# Designing a minibinder for a C-glycoside deglycosidase domain

How can one binder surface cover exposed hydrophobic side chains while satisfying the polar groups between them? That is the problem at this site on the C-glycoside deglycosidase beta subunit domain-containing protein from Thermoproteaceae, where leucines, prolines and a tryptophan lie among glutamines, arginines and loop backbone.

Target sequence: MLPPTVLRQLYVQGSLANTPEGATFKLRNSLAPATVTGMEIAVDGQKVPAEKIYVVVRGEKKPASELASTGYKFNVRDEVTVLLQGVTLSPGAHKIDIKAKTKEWGELSFDVTDTPR

The starting minibinder, 92 residues long: EVLKFKAEVLRIFGEEIIKLELLPDPDRPDVKVWAFYHKIGEGEAELYLMMKYKGKPYLVSAKVKDFDDFLEKVRKIISKITGEDVEIEVIN

Here is the predicted structure of the unmutated complex.
């Protein structure tokens, strides 16, 4: 199992933002290719309902729930935006817990602290 | 046979990770390797190796003393998984 210190290399620092649809952040694969089959997100310890989590690629919004059936191939140097629909973050630091299921590497789990821009 | 790796330094959240990525080799399409070196303290570091060999994924971790020990253990792990005694070379 990869430790959180290595996994945090996936997070794009300073990418946390409020948008009209909800809070977003970016992940960029600096590690190894992975086929993502599930995603769970918590903000300040509060789980975001699975139906409110989206992966946005090339402007197309896909529910995280659809990843389980087809998998999302996240290649090295690929960047994705994660949208937490309906989440609005107050000014200041927030803890984001990120968990992803992969076909190749098992379940990857880490947390970051970022401030919404 | 000599496996050639590209090295890259990853620096996020105050951590420094040295990443080795096996360069593509058309003579070895069945081997993919990503290895990570993370210094913990004096004489203490960690190795994480992600490998695909003949389509099968491997994830290995180990304690290492320093970067030279890391390189030797990467060589040993790959040799064990492939069943071939390999050499490794890091190129710029």
């Amino acid at each position: 199992m990869l430790p959180p210190t290595v996994l945090r290399q996936l997070y794009v620092q300073g990418s946390l933002a409020n948008t009209p649809e909800g809070a977003t952040f970016k992940l960029r694969n600096s590690l190894a290719p992975a086929t993502v089959t599930g995603m769970e997100i918590a903000v300040d310890g509060q789980k975001v309902p699975a139906e409110k989590i989206y992966v946005v690629v090339r402007g197309e919004k896909k529910p995280a729930s659809e990843l389980a059936s087809t998998g999302y191939k996240f290649n090295v140097r690929d960047e994705v935006t994660v949208l937490l629909q309906g989440v609005t973050l107050s000014p200041g630091a927030h803890k984001i817990d990120i968990k992803a299921k992969t076909k190749e590497w098992g379940e990857l789990s880490f947390d970051v602290t970022d401030t919404p821009r | 046979e000599v496996l050639k790796f590209k090295a890259e330094v990853l620096r996020i959240f105050g951590e420094e990770i040295i990443k080795l990525e096996l360069l593509p080799d058309p003579d070895r399409p069945d081997v993919k390797v990503w290895a990570f070196y993370h210094k913990i303290g004096e004489g203490e570091a960690e190795l994480y190796l992600m490998m695909k060999y003949k389509g099968k994924p491997y994830l290995v971790s180990a304690k290492v003393k320093d970067f030279d020990d890391f390189l030797e253990k990467v060589r040993k792990i790959i040799s064990k998984i492939t069943g071939e005694d390999v050499e490794i070379e890091v190129i710029n």

All structures and outcomes here are computed rather than measured, so they are plausible but unconfirmed.

The binder meets the target mainly through its strands. Each mutant is made from, and compared with, the best design so far, called the incumbent. Substitutions always refer to the binder.

## I12N/E87D

What happens when an isoleucine in strand 1 becomes asparagine and an acid in strand 6 shortens?

Prediction: I12N/E87D is predicted to stabilize the complex greatly. Binder I12 rests against target Q9 and Q13, whereas N12 keeps the Q9 contact and hydrogen-bonds to the backbone of target R8 and Y11. Position 87 makes no lasting contact, so these bonds are the likelier cause, although neither substitution is tested alone. Both carry forward.

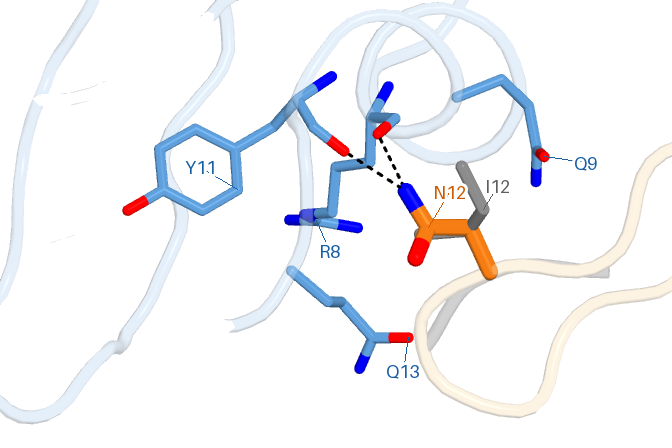
I12N beside target R8, Q9, Y11 and Q13, with the old side chain gray, the new one orange and target residues blue. Throughout, dashed lines are the polar contacts of just the one model drawn; the text goes by what most predictions agree on, which may be fewer bonds.

## F13D/Y58R

How does the binder fare with charges replacing two aromatics, in a loop and in strand 5?

Prediction: F13D/Y58R comes out about level, so the incumbent stays. Binder F13 touches target R8, Y11, Q13 and V112, while D13 reaches only Q13. Binder E15 may compensate, gaining a salt bridge to target R8 and a backbone hydrogen bond to target Q9. Position 58 grazes target W105 either way.

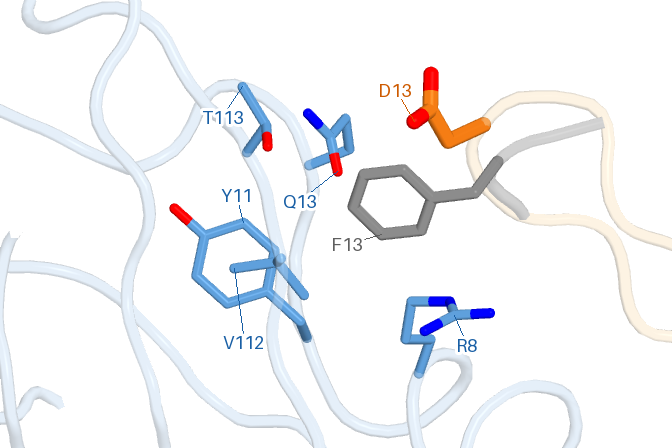
F13D beside target R8, Y11, Q13 and V112.

## L10Y/K19F

What do aromatic rings do in strands 1 and 2?

Prediction: L10Y/K19F brings a large predicted loss. Binder L10 lies against target Q9 and S30, but Y10 only brushes target R77. Binder K19 hydrogen-bonds to the backbone of target S30 and L31, which a phenyl ring cannot do. Either change could be responsible.

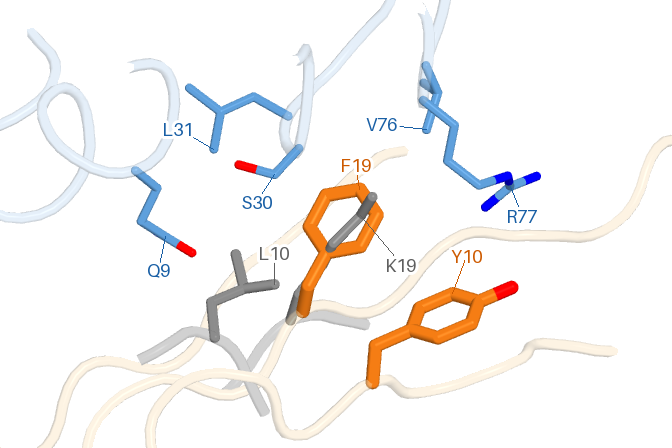
L10Y/K19F beside target Q9, S30, L31 and R77.

## Y48F/L59Y

Suppose strand 4 loses a hydroxyl and strand 5 gains a tyrosine: what follows?

Prediction: Y48F/L59Y leaves predicted binding about unchanged and is not kept. Binder F48 preserves the contacts with target L2, P3 and V6. Binder Y59 covers target M1 and L2 as leucine does and adds hydrogen bonds to their backbone, without evident net benefit.

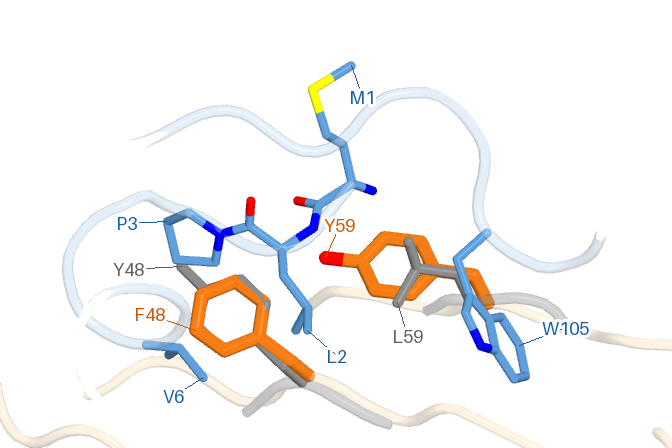
Y48F/L59Y beside target M1, L2, P3 and V6.

## N12L/K19S

What if the strand 1 asparagine becomes leucine and the strand 2 lysine serine?

Prediction: N12L/K19S is predicted to weaken binding sharply. Leucine cannot reproduce the hydrogen bonds to target R8 and Y11, and serine seems too short to reach target S30 and L31. Losing both sets of backbone bonds probably explains the result.

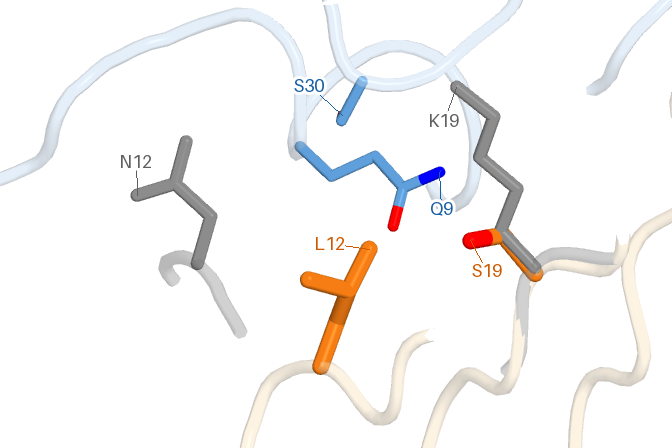
N12L/K19S near target Q9 and S30, with the old binder overlaid on the new pose.

## F13N/I17V

How does an amide in the loop combine with a smaller hydrophobe in strand 2?

Prediction: F13N/I17V roughly ties with the incumbent, which remains. Binder N13 retains only target Q13, while binder V17 touches target V6 as well as Q9. Binder E15 again engages target R8 and Q9, perhaps offsetting the missing ring.

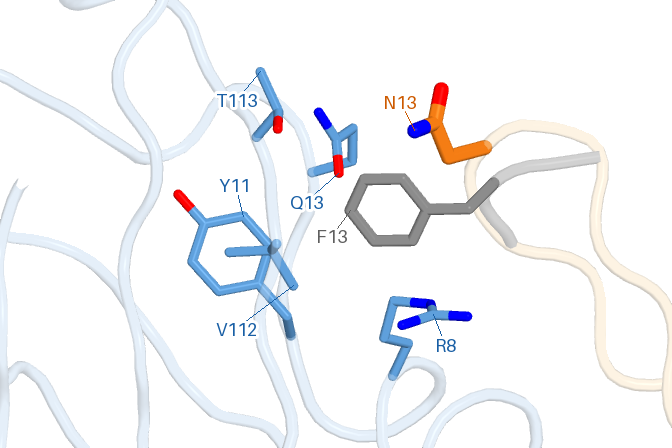
F13N beside target R8, Y11, Q13 and V112.

## F13T/M51V

And what about threonine in that loop, with valine in strand 4?

Prediction: F13T/M51V comes out far behind. Binder T13 holds none of phenylalanine's contacts, and position 51 skims target W105 before and after. Since aspartate and asparagine are tolerated at 13, ring loss alone is an unlikely explanation, and M51V may contribute.

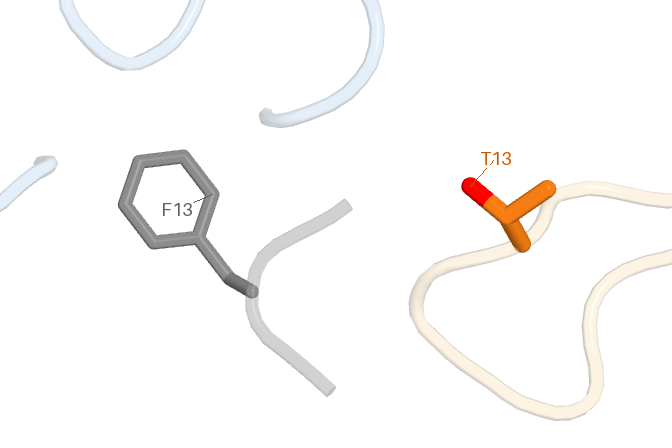
F13T with the old binder overlaid on the new pose and no target residue near enough to draw.

## Y48I/L59R

What comes of placing isoleucine and arginine opposite the target's N-terminus?

Prediction: Y48I/L59R is predicted to destabilize the complex. Binder I48 keeps target L2 and P3 but loses V6. Binder R59 gives up target M1 and hydrogen-bonds to the backbone of target W105, which binder K52 no longer touches. A charge may suit this hydrophobic patch poorly.

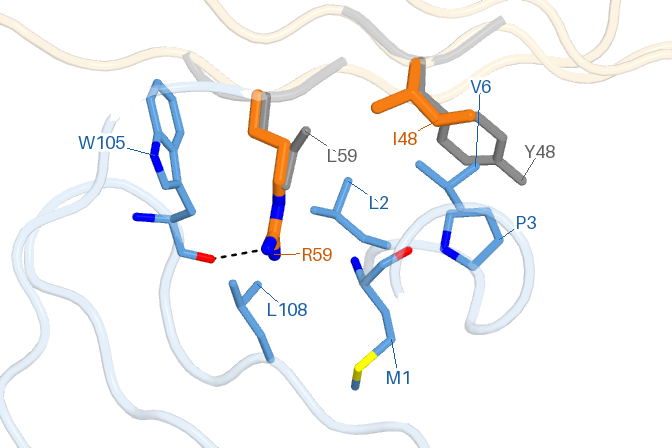
Y48I/L59R beside target M1, L2, P3, V6 and W105.

## H38E/M50F

How does the complex respond to an acid in strand 3 and a ring in strand 4?

Prediction: H38E/M50F gives a large predicted loss. Binder E38 adds a hydrogen bond to target T5, and binder F50 retains methionine's partners, target L2, A32 and W105, so their own contacts do not explain it. The rigid ring may disturb its neighbours, since binder K52 loses target W105 and binder L59 loses target M1.

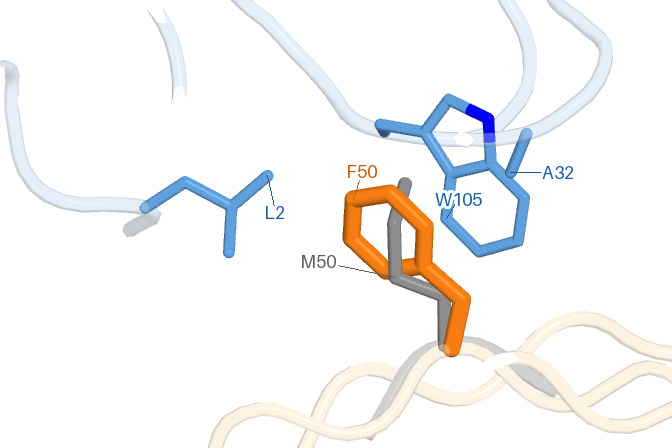
M50F beside target L2, A32 and W105.

## E8R/N12V

What follows when strand 1 takes a charge reversal and a valine?

Prediction: E8R/N12V is predicted to destabilize the complex severely. Binder position 8 loses only a faint contact with target R77. Binder V12 still touches target Q9 but lacks the bonds to the target's R8 and Y11 backbone. As with leucine, this suggests that position 12 needs hydrogen-bonding ability.

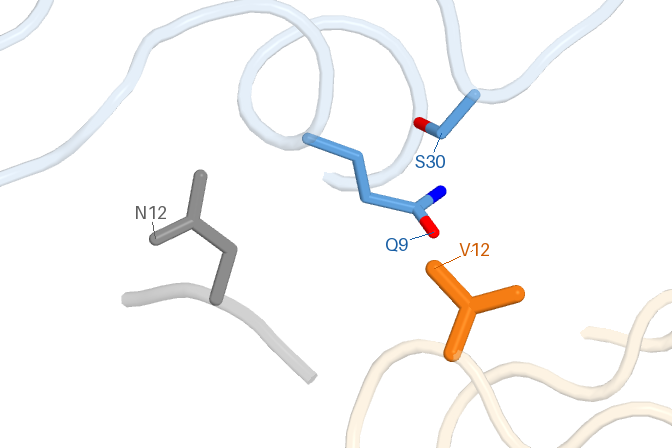
N12V near target Q9 and S30, with the old binder overlaid on the new pose.

## I40V/Y48N

What if an isoleucine in strand 3 shrinks and a tyrosine in strand 4 becomes asparagine?

Prediction: I40V/Y48N comes out ahead and becomes the incumbent. Position 40 has no persistent target contact, and binder N48 keeps target L2 and P3 while releasing V6. Binder I17 now meets that valine, and binder E15 bonds to target R8 and Q9. A subtle reseating may help, but similar contacts appear in tied mutants, so the cause is uncertain.

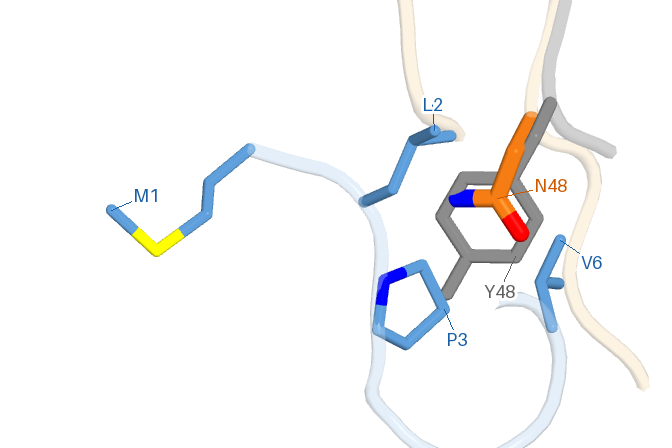
Y48N beside target M1, L2, P3 and V6.

## E46Y/N48I

What does a more hydrophobic strand 4 do?

Prediction: E46Y/N48I is predicted to weaken binding. Binder Y46 loses glutamate's glancing contact with target P3, and binder I48 keeps P3 but loses target L2. The bonds from binder E15 also disappear. Both mutants carrying I48 fall behind, hinting at a poor fit, though neither isolates it.

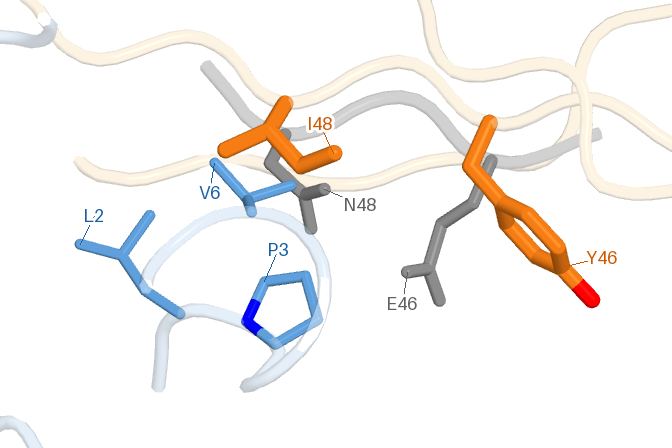
E46Y/N48I beside target L2, P3 and V6.

## K52I/Y53D

How do adjacent changes to isoleucine and aspartate in strand 4 play out?

Prediction: K52I/Y53D is about neutral and is not adopted. Binder I52 leans on target W105 as lysine does, suggesting that this contact needs hydrocarbon more than charge. Position 53 has no settled target contact in either form.

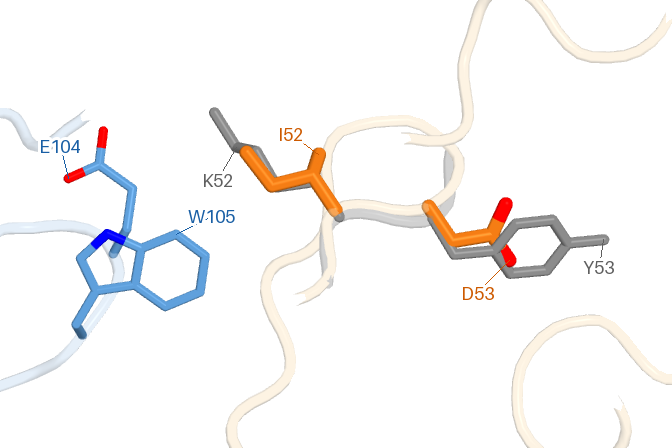
K52I/Y53D beside target E104 and W105.

## I17R/H38S

What happens with arginine and serine facing the target's helix?

Prediction: I17R/H38S falls far behind. In the incumbent, I17 covers target V6 and Q9, and H38 covers target T5 and V6. The mutant cannot be placed reliably on the target, so its contacts are unknown, and disrupted packing against the helix is only a guess.

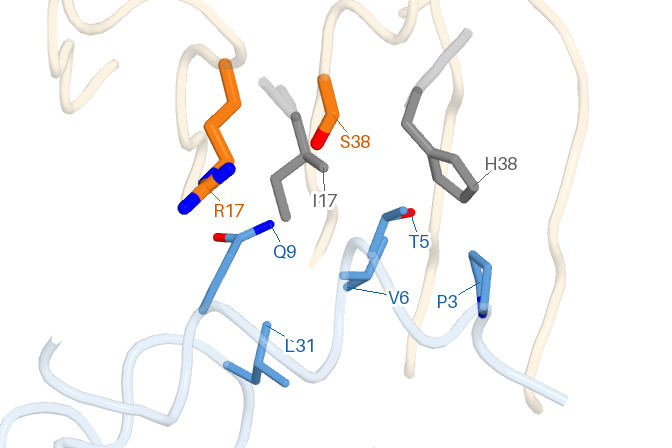
I17R/H38S beside target T5, V6 and Q9.

## F13D/Y53D

What results from aspartates in both the loop and strand 4?

Prediction: F13D/Y53D shows no clear predicted gain or loss, and the incumbent stands. Binder D13 keeps only target Q13 among phenylalanine's partners, and position 53 still has none. The incumbent already has the E15 bonds, so gaining them cannot explain this tolerance.

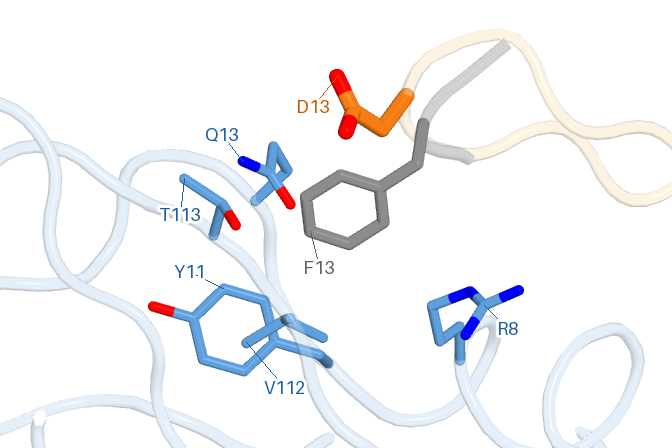
F13D beside target R8, Y11, Q13 and V112.

## F13D/K52I

And if the loop aspartate is paired with isoleucine in strand 4?

Prediction: F13D/K52I leaves predicted stability much the same and is not carried forward. Binder I52 maintains the contact with target W105, while binder D13 again touches only target Q13. The F13 ring apparently contributes less than its broad contact suggests.

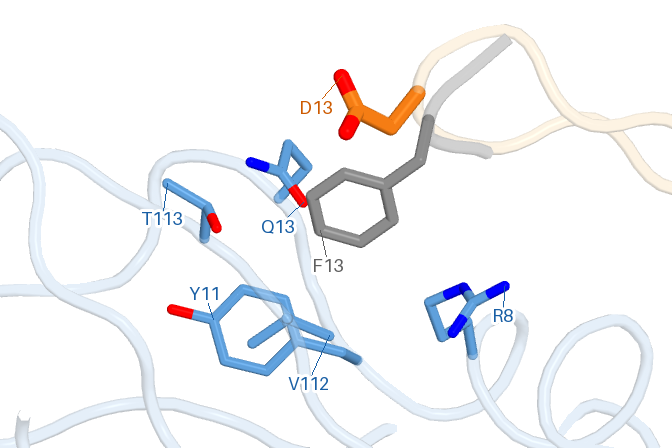
F13D near target R8, Y11, Q13 and V112.

## The resulting design

The best design is I12N/I40V/Y48N/E87D, a large predicted gain over the start, with a confidently modelled interface.

Final sequence: EVLKFKAEVLRNFGEEIIKLELLPDPDRPDVKVWAFYHKVGEGEAELNLMMKYKGKPYLVSAKVKDFDDFLEKVRKIISKITGEDVDIEVIN

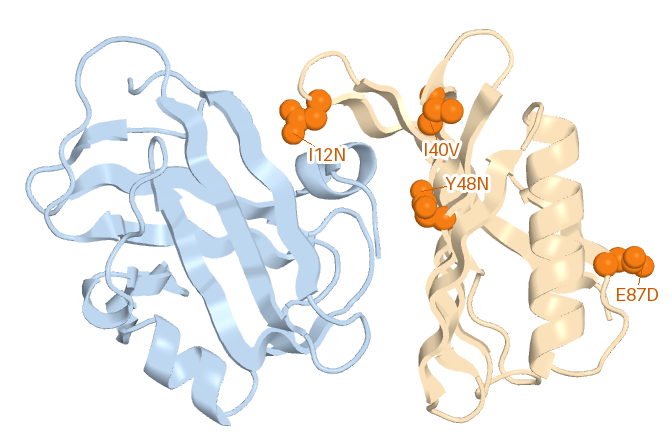
The whole final complex, with the target pale blue, the binder pale orange and side chains that differ from the start as orange spheres.

## What this target wants

The predictions favor side chains that hydrogen-bond to the target's backbone: asparagine at binder position 12 for target R8 and Y11, and lysine at 19 for target S30 and L31.

They also favor keeping the surrounding packing. Binder L10 meets target Q9 and S30, binder I17 and H38 cover the helix, and binder M50 and L59 lie against target L2. The aromatic binder residues W34 and F36 cover the target's L31 to P33 loop, though neither is varied. At position 48, asparagine belongs to the best design, while positions 13 and 52 accept some quite different side chains.

Substitutions come in pairs, so individual blame is tentative. Still, the predictions argue against hydrophobes at 12, replacing K19, isoleucine at 48, threonine at 13, rings at 10 or 50, and new charges at 17, 38 or 59.